# Fitting a nanobody to RsfS

How can one binder suit a surface where oily and aromatic side chains lie among serines and acids? Nonpolar groups favor burial, but polar groups that lose their water need new partners. The target posing this problem is the ribosomal silencing factor RsfS from Deferribacter. Every structure and binding outcome here is computed, not measured.

Target: MENLKLIYNVLDDKKGEDIVIYDIKNVSSIADFMVICTCTSEVHLEAVANELLFVMKHEKDLLPIAVDGLGKSRWVCIDFGDVIIHLMTDDVRKFYDLESIWGDCDKVSV

Starting nanobody: QVQLQESGGGLVQPGGSLRLSCAASGTSVRIGRFGWYRQAPGKERELVASIYFDVDTKYAESVEGRFTISRDNVKNTLYLQMNSLKPEDTAMYYCRDVVTGSWGQGTQVTVSS

Here is the predicted structure of the unmutated complex.
Amino acid sequence: MENLKLIYNVLDDKKGEDIVIYDIKNVSSIADFMVICTCTSEVHLEAVANELLFVMKHEKDLLPIAVDGLGKSRWVCIDFGDVIIHLMTDDVRKFYDLESIWGDCDKVSV
Amino acid sequence: QVQLQESGGGLVQPGGSLRLSCAASGTSVRIGRFGWYRQAPGKERELVASIYFDVDTKYAESVEGRFTISRDNVKNTLYLQMNSLKPEDTAMYYCRDVVTGSWGQGTQVTVSS
Repeated sequence: MENLKLIYNVLDDKKGEDIVIYDIKNVSSIADFMVICTCTSEVHLEAVANELLFVMKHEKDLLPIAVDGLGKSRWVCIDFGDVIIHLMTDDVRKFYDLESIWGDCDKVSV
Repeated sequence: QVQLQESGGGLVQPGGSLRLSCAASGTSVRIGRFGWYRQAPGKERELVASIYFDVDTKYAESVEGRFTISRDNVKNTLYLQMNSLKPEDTAMYYCRDVVTGSWGQGTQVTVSS
């Protein structure tokens, strides 16, 4: 929960849009929470991802298990173990429609 | 850099089975979206199966019920189990990291009639 608040604050401070947190504990055995955030461009997405990685390392000593898409993508996935973050441009978010997968899960407010 | 290396293709009789593997590096098959695609001679590359996280799998209508996509997070490897193979399944098979758009080099599957 404390990590979710920090993640949300970083995304919001870096002007991430339409930030949604799903509690996925009842549908997934891999993670507890799924965070989805829209970024305006590949450059914005990379900046947000890098800031998030930096802040979580320095404030929480939390390193990702995996990062996919960093640097050259309109979609970045960051795996912090219990929390998975998707950073996507709007077109990619709409096309893959992850909300149709997770939308029946409870949303979390931090 | 994402690198994807397919293996497990070969020649098989109709009704037979093959298991394709895609060893990944520079990415994790645990997260994101991955897929198997195929391209038969003279045809466009088409989606065969995709997997997202541990909750969503999709299959082309022509392979549903016969093929199974899966992964091994420890080996960082994506699999395609292909059963009840037909001559029309003959194609070059590719794995893809959908998040990055990266492709493997492919593995040939030939179902002899």

Numbering runs sequentially along each chain, without an antibody scheme. Substitutions always name binder residues, and each trial modifies the incumbent, the best design so far.

## D54G

Does D54G enhance predicted affinity over the starting design? No, it is greatly diminished. In CDR2, binder D54 hydrogen-bonds to target S28 and S29, including the S29 backbone, and rests against target I30. Glycine has no side chain to do this, and the variant cannot be placed reliably. The aspartate probably anchors this target loop.

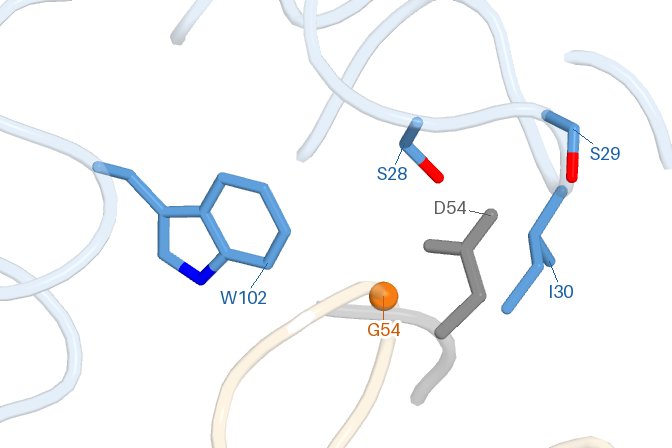
D54G beside target S28, S29 and I30, with the old side chain gray, the new residue orange and the target blue. Dashes in these pictures mark polar contacts in a single prediction; the text follows the consensus of the predictions, so the two can differ.

## Y52R

Does modelled binding get worse or better with Y52R? Much worse. Binder Y52, also in CDR2, lies against target L98 and I101 and hydrogen-bonds to target H86 and W102. With arginine, no dependable complex emerges, plausibly because a charge is costly in this largely nonpolar pocket.

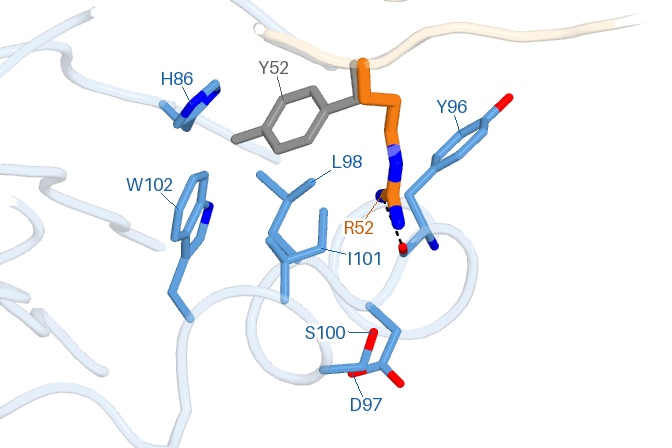
Y52R among target H86, L98, I101 and W102.

## S28K+Y52K

If built, would S28K+Y52K be expected to beat the incumbent? Probably not; it would fall far short. Binder S28 in CDR1 only grazes target A66, whereas binder Y52 fills the pocket. The variant's placement is uncertain. Losing the tyrosine could explain this, leaving the effect of S28K unknown.

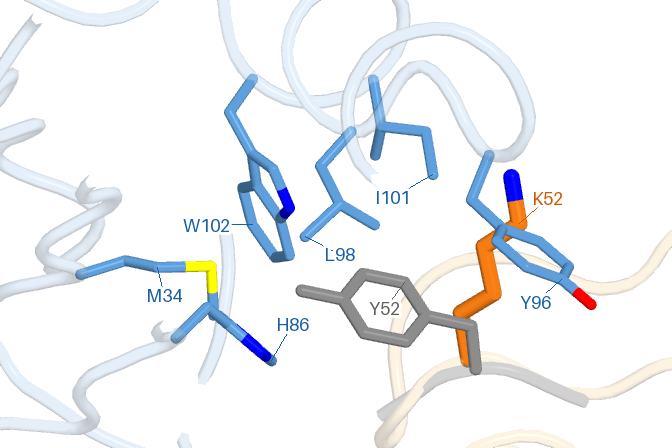
Y52K among target M34, H86, L98, I101 and W102.

## Y52I

Is predicted affinity enhanced by Y52I? No, diminished. Isoleucine is nonpolar like target L98 and I101, yet the binding arrangement remains unresolved. Greasiness alone seems insufficient: the pocket likely also needs tyrosine's flat ring, reach or hydroxyl.

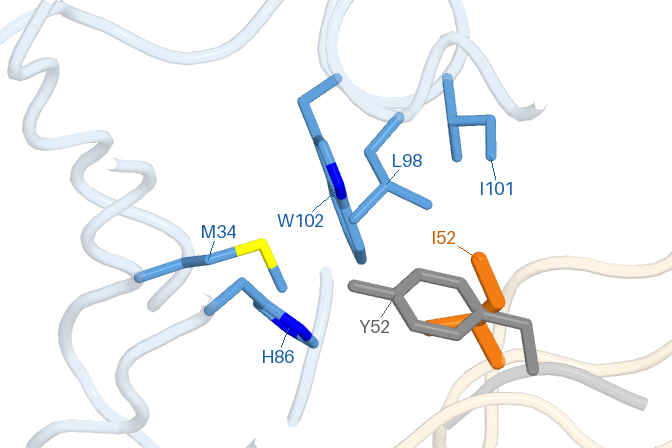
Y52I near target H86, L98, I101 and W102.

## V55A

Which way does V55A move computed binding? Sharply downward. Binder V55 in CDR2 leans on target W102, and with alanine there is no trustworthy model of the complex. Valine's branches may be needed to cover the indole, though this modest contact hardly explains so large a loss.

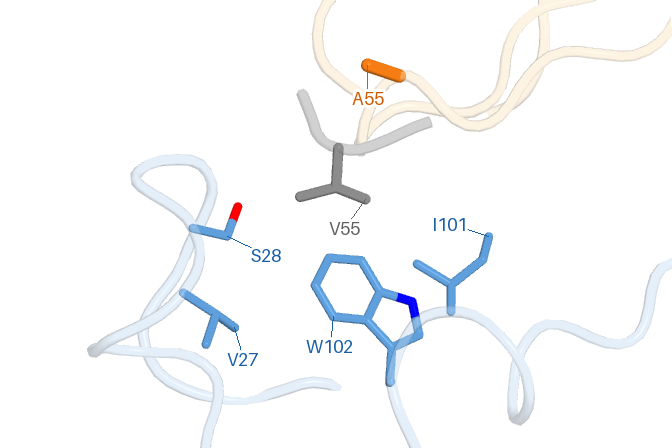
V55A beside target I101 and W102.

## G32Y+F53I

Would G32Y+F53I outdo the incumbent in predicted binding? Probably not; it would trail badly. Binder G32 in CDR1 brushes target C77, while binder F53 in CDR2 nestles among target I30, M34, I84 and W102. The variant finds no convincing placement. Tyrosine may crowd the target's strands, or isoleucine may fit the hollow poorly; the trial cannot separate these explanations.

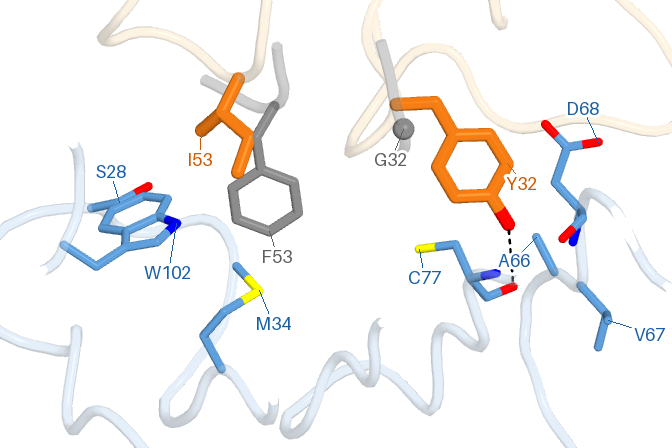
G32Y+F53I near target M34, C77 and W102.

## T100D

Does T100D enhance modelled affinity? Yes, and it becomes the incumbent. Binder T100 in CDR3 only skims target D68, G69 and S73. Aspartate forms a salt bridge with target K72, and binder V99 gains contact with target V76. These gains apparently outweigh repulsion from the nearby target D68.

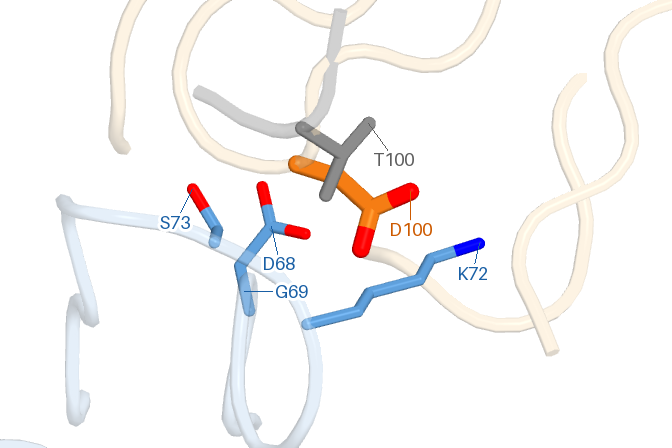
T100D near target D68, G69, K72 and S73.

## Y52V

Is binding predicted to worsen or improve with Y52V? To worsen greatly. Valine gives up tyrosine's pocket contacts and touches target W75 instead. Binder D54 also loses its packing against target S28, and binder V99 against target V76. This suggests that the binder shifts without its tyrosine.

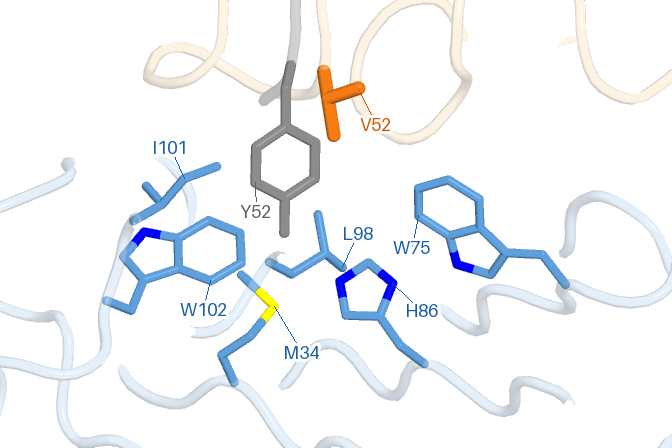
Y52V with target W75, H86, L98, I101 and W102.

## T27L

Would a T27L variant be expected to bind more tightly? Probably not; the two would be about even. Binder T27 in CDR1 hydrogen-bonds to target D68, whereas leucine makes no lasting contact. That bond seems to be worth little, perhaps because water can replace it. The incumbent keeps threonine.

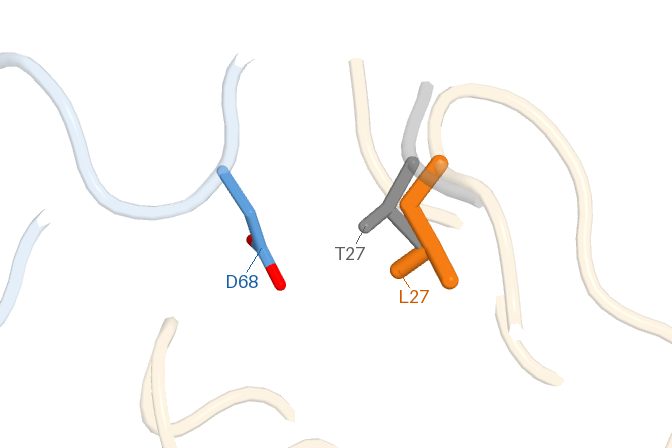
T27L beside target D68.

## V98W

Does V98W raise predicted affinity? No, it lowers it. At this CDR3 position, both valine and tryptophan touch target Y96, but the larger residue costs binder R33 its own contact with that tyrosine. The indole may crowd its neighbor while adding little.

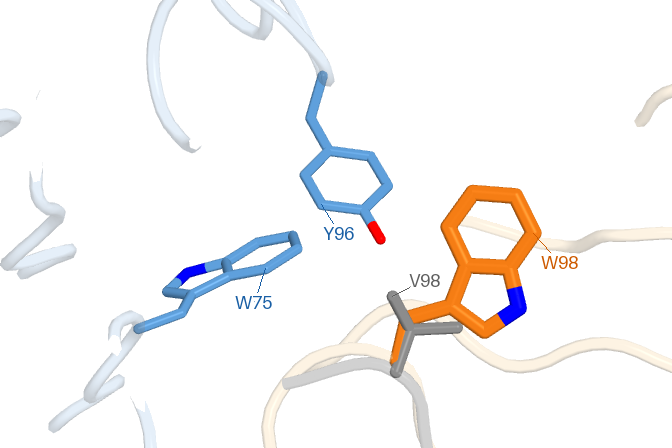
V98W near target W75 and Y96.

## R33L+F53M

Does computed binding get worse or better with R33L+F53M? Better, most likely, and both substitutions are carried forward. In CDR1, leucine keeps binder R33's contact with target Y96 and adds target W75, a sensible setting for an uncharged side chain. Flexible methionine retains binder F53's contacts with target I30, M34, I84 and W102, giving up target I24.

Elsewhere, binder I31 reaches target I84 and binder V55 reaches target S28 and I101, although binder Y52 loses its hydrogen bond to target W102. Better nonpolar fit is a plausible cause, but neither substitution can be credited alone.

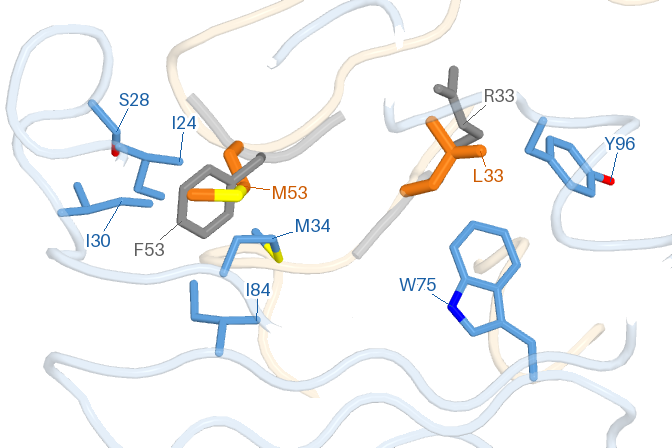
R33L+F53M among target I30, M34, W75, I84 and Y96.

## V98E

If made, would V98E beat the incumbent? Probably not; the predictions are about level. Glutamate keeps valine's contact with target Y96 and adds a hydrogen bond to it, while binder R30 loses its packing against target I30. The new bond may only repay the cost of stripping water from a carboxylate. Valine stays.

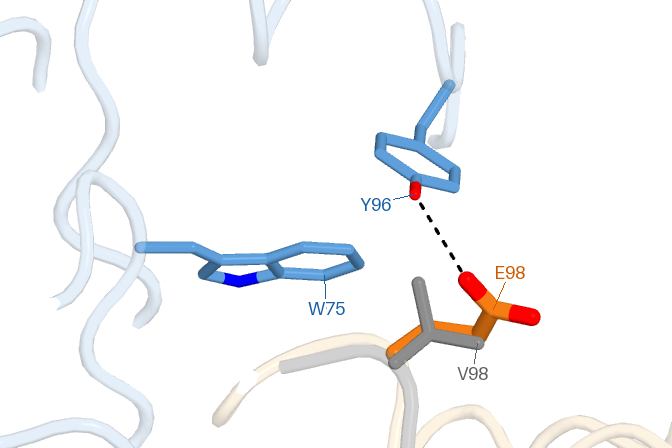
V98E near target W75 and Y96.

## D54Y

Does D54Y show enhanced affinity in the model? No, diminished. Tyrosine still touches target I30, but the hydrogen bonds to target S28 and S29 disappear, as does binder V55's contact with target S28. Together with D54G, this suggests that the loop wants a compact hydrogen-bond acceptor, which bulk cannot replace.

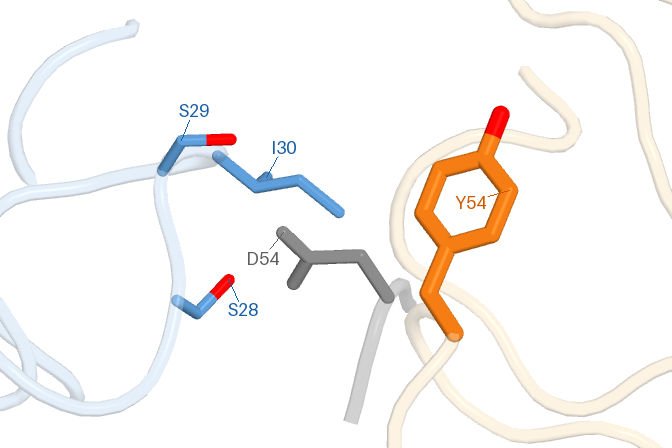
D54Y beside target S28, S29 and I30.

## R30W

Is R30W expected to weaken or strengthen binding? Most likely neither. Binder R30 in CDR1 forms a salt bridge with target D79 and hydrogen-bonds to the backbone of target I30 and G81. Tryptophan hydrogen-bonds to D79 instead and still lies against I30, while binder I31 trades target I84 for A66. A large neutral donor apparently serves about as well, but arginine is retained.

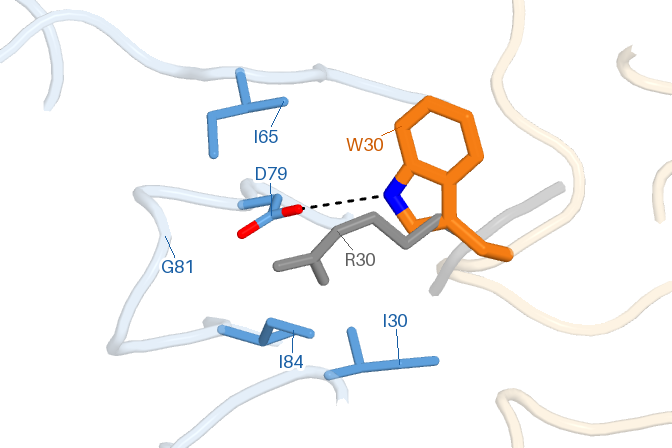
R30W near target I30, D79 and G81.

## D56N

Would D56N overtake the incumbent in predicted binding? Probably not; they would roughly tie. Aspartate and asparagine both touch target I101 from CDR2. Their shapes are similar, so charge seems unimportant here, and aspartate remains.

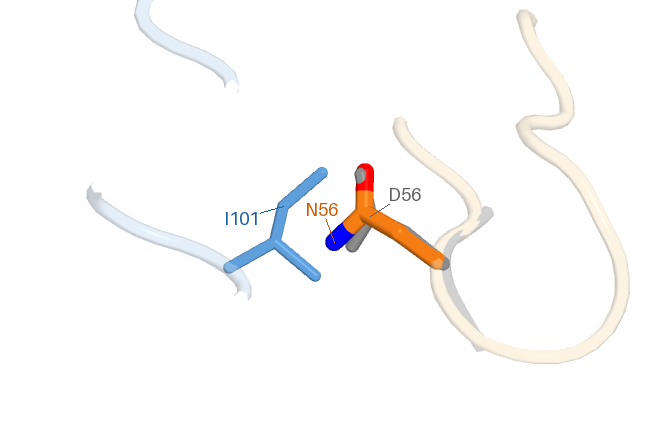
D56N beside target I101.

## S28E

Does S28E enhance computed affinity? Yes, and it is kept. Glutamate settles against target A66, which serine only grazed, and binder Y52 regains its hydrogen bond to target W102. Meanwhile, binder R30 loses contact with target I30, and binder I31 with target C77. With no salt bridge from the glutamate, the gain may reflect a subtle reseating; the contacts do not fully explain it.

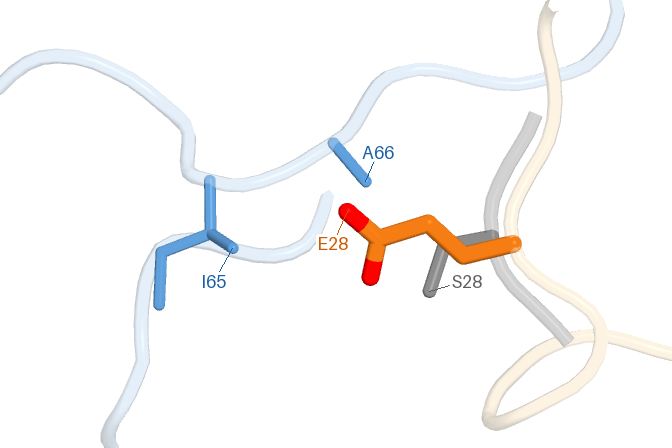
S28E near target I65 and A66.

## What RsfS wants from a binder

The best design carries S28E+R33L+F53M+T100D. It has a confidently modelled interface and is predicted to bind far better than the starting nanobody.

Final sequence: QVQLQESGGGLVQPGGSLRLSCAASGTEVRIGLFGWYRQAPGKERELVASIYMDVDTKYAESVEGRFTISRDNVKNTLYLQMNSLKPEDTAMYYCRDVVDGSWGQGTQVTVSS

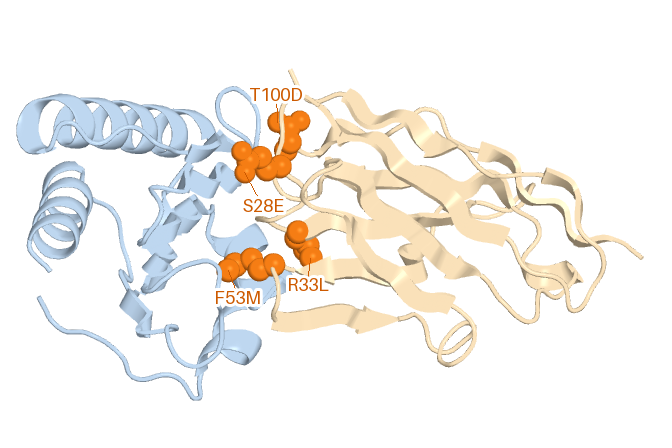
The final complex, with the target pale blue, the binder pale orange and side chains that differ from the start as orange spheres.

The predictions favor an interface built around CDR2: binder Y52 in the pocket of target H86, L98, I101 and W102, binder D54 bonded to target S28 and S29, and binder V55 covering target W102. They also favor, as a pair, methionine at binder position 53 in the nonpolar hollow and leucine at 33 against target W75 and Y96.

Around this core, acids are favored at binder positions 28 and 100. The latter's salt bridge to target K72 is absent from the final model, where it touches target G69, so that pairing is uncertain. Binder positions 27, 30 and 56 tolerate the alternatives tried, and 98 accepts valine or glutamate.

The predictions disfavor basic or aliphatic replacements for binder Y52, glycine or tyrosine at 54, alanine at 55, tryptophan at 98, and the G32Y+F53I combination.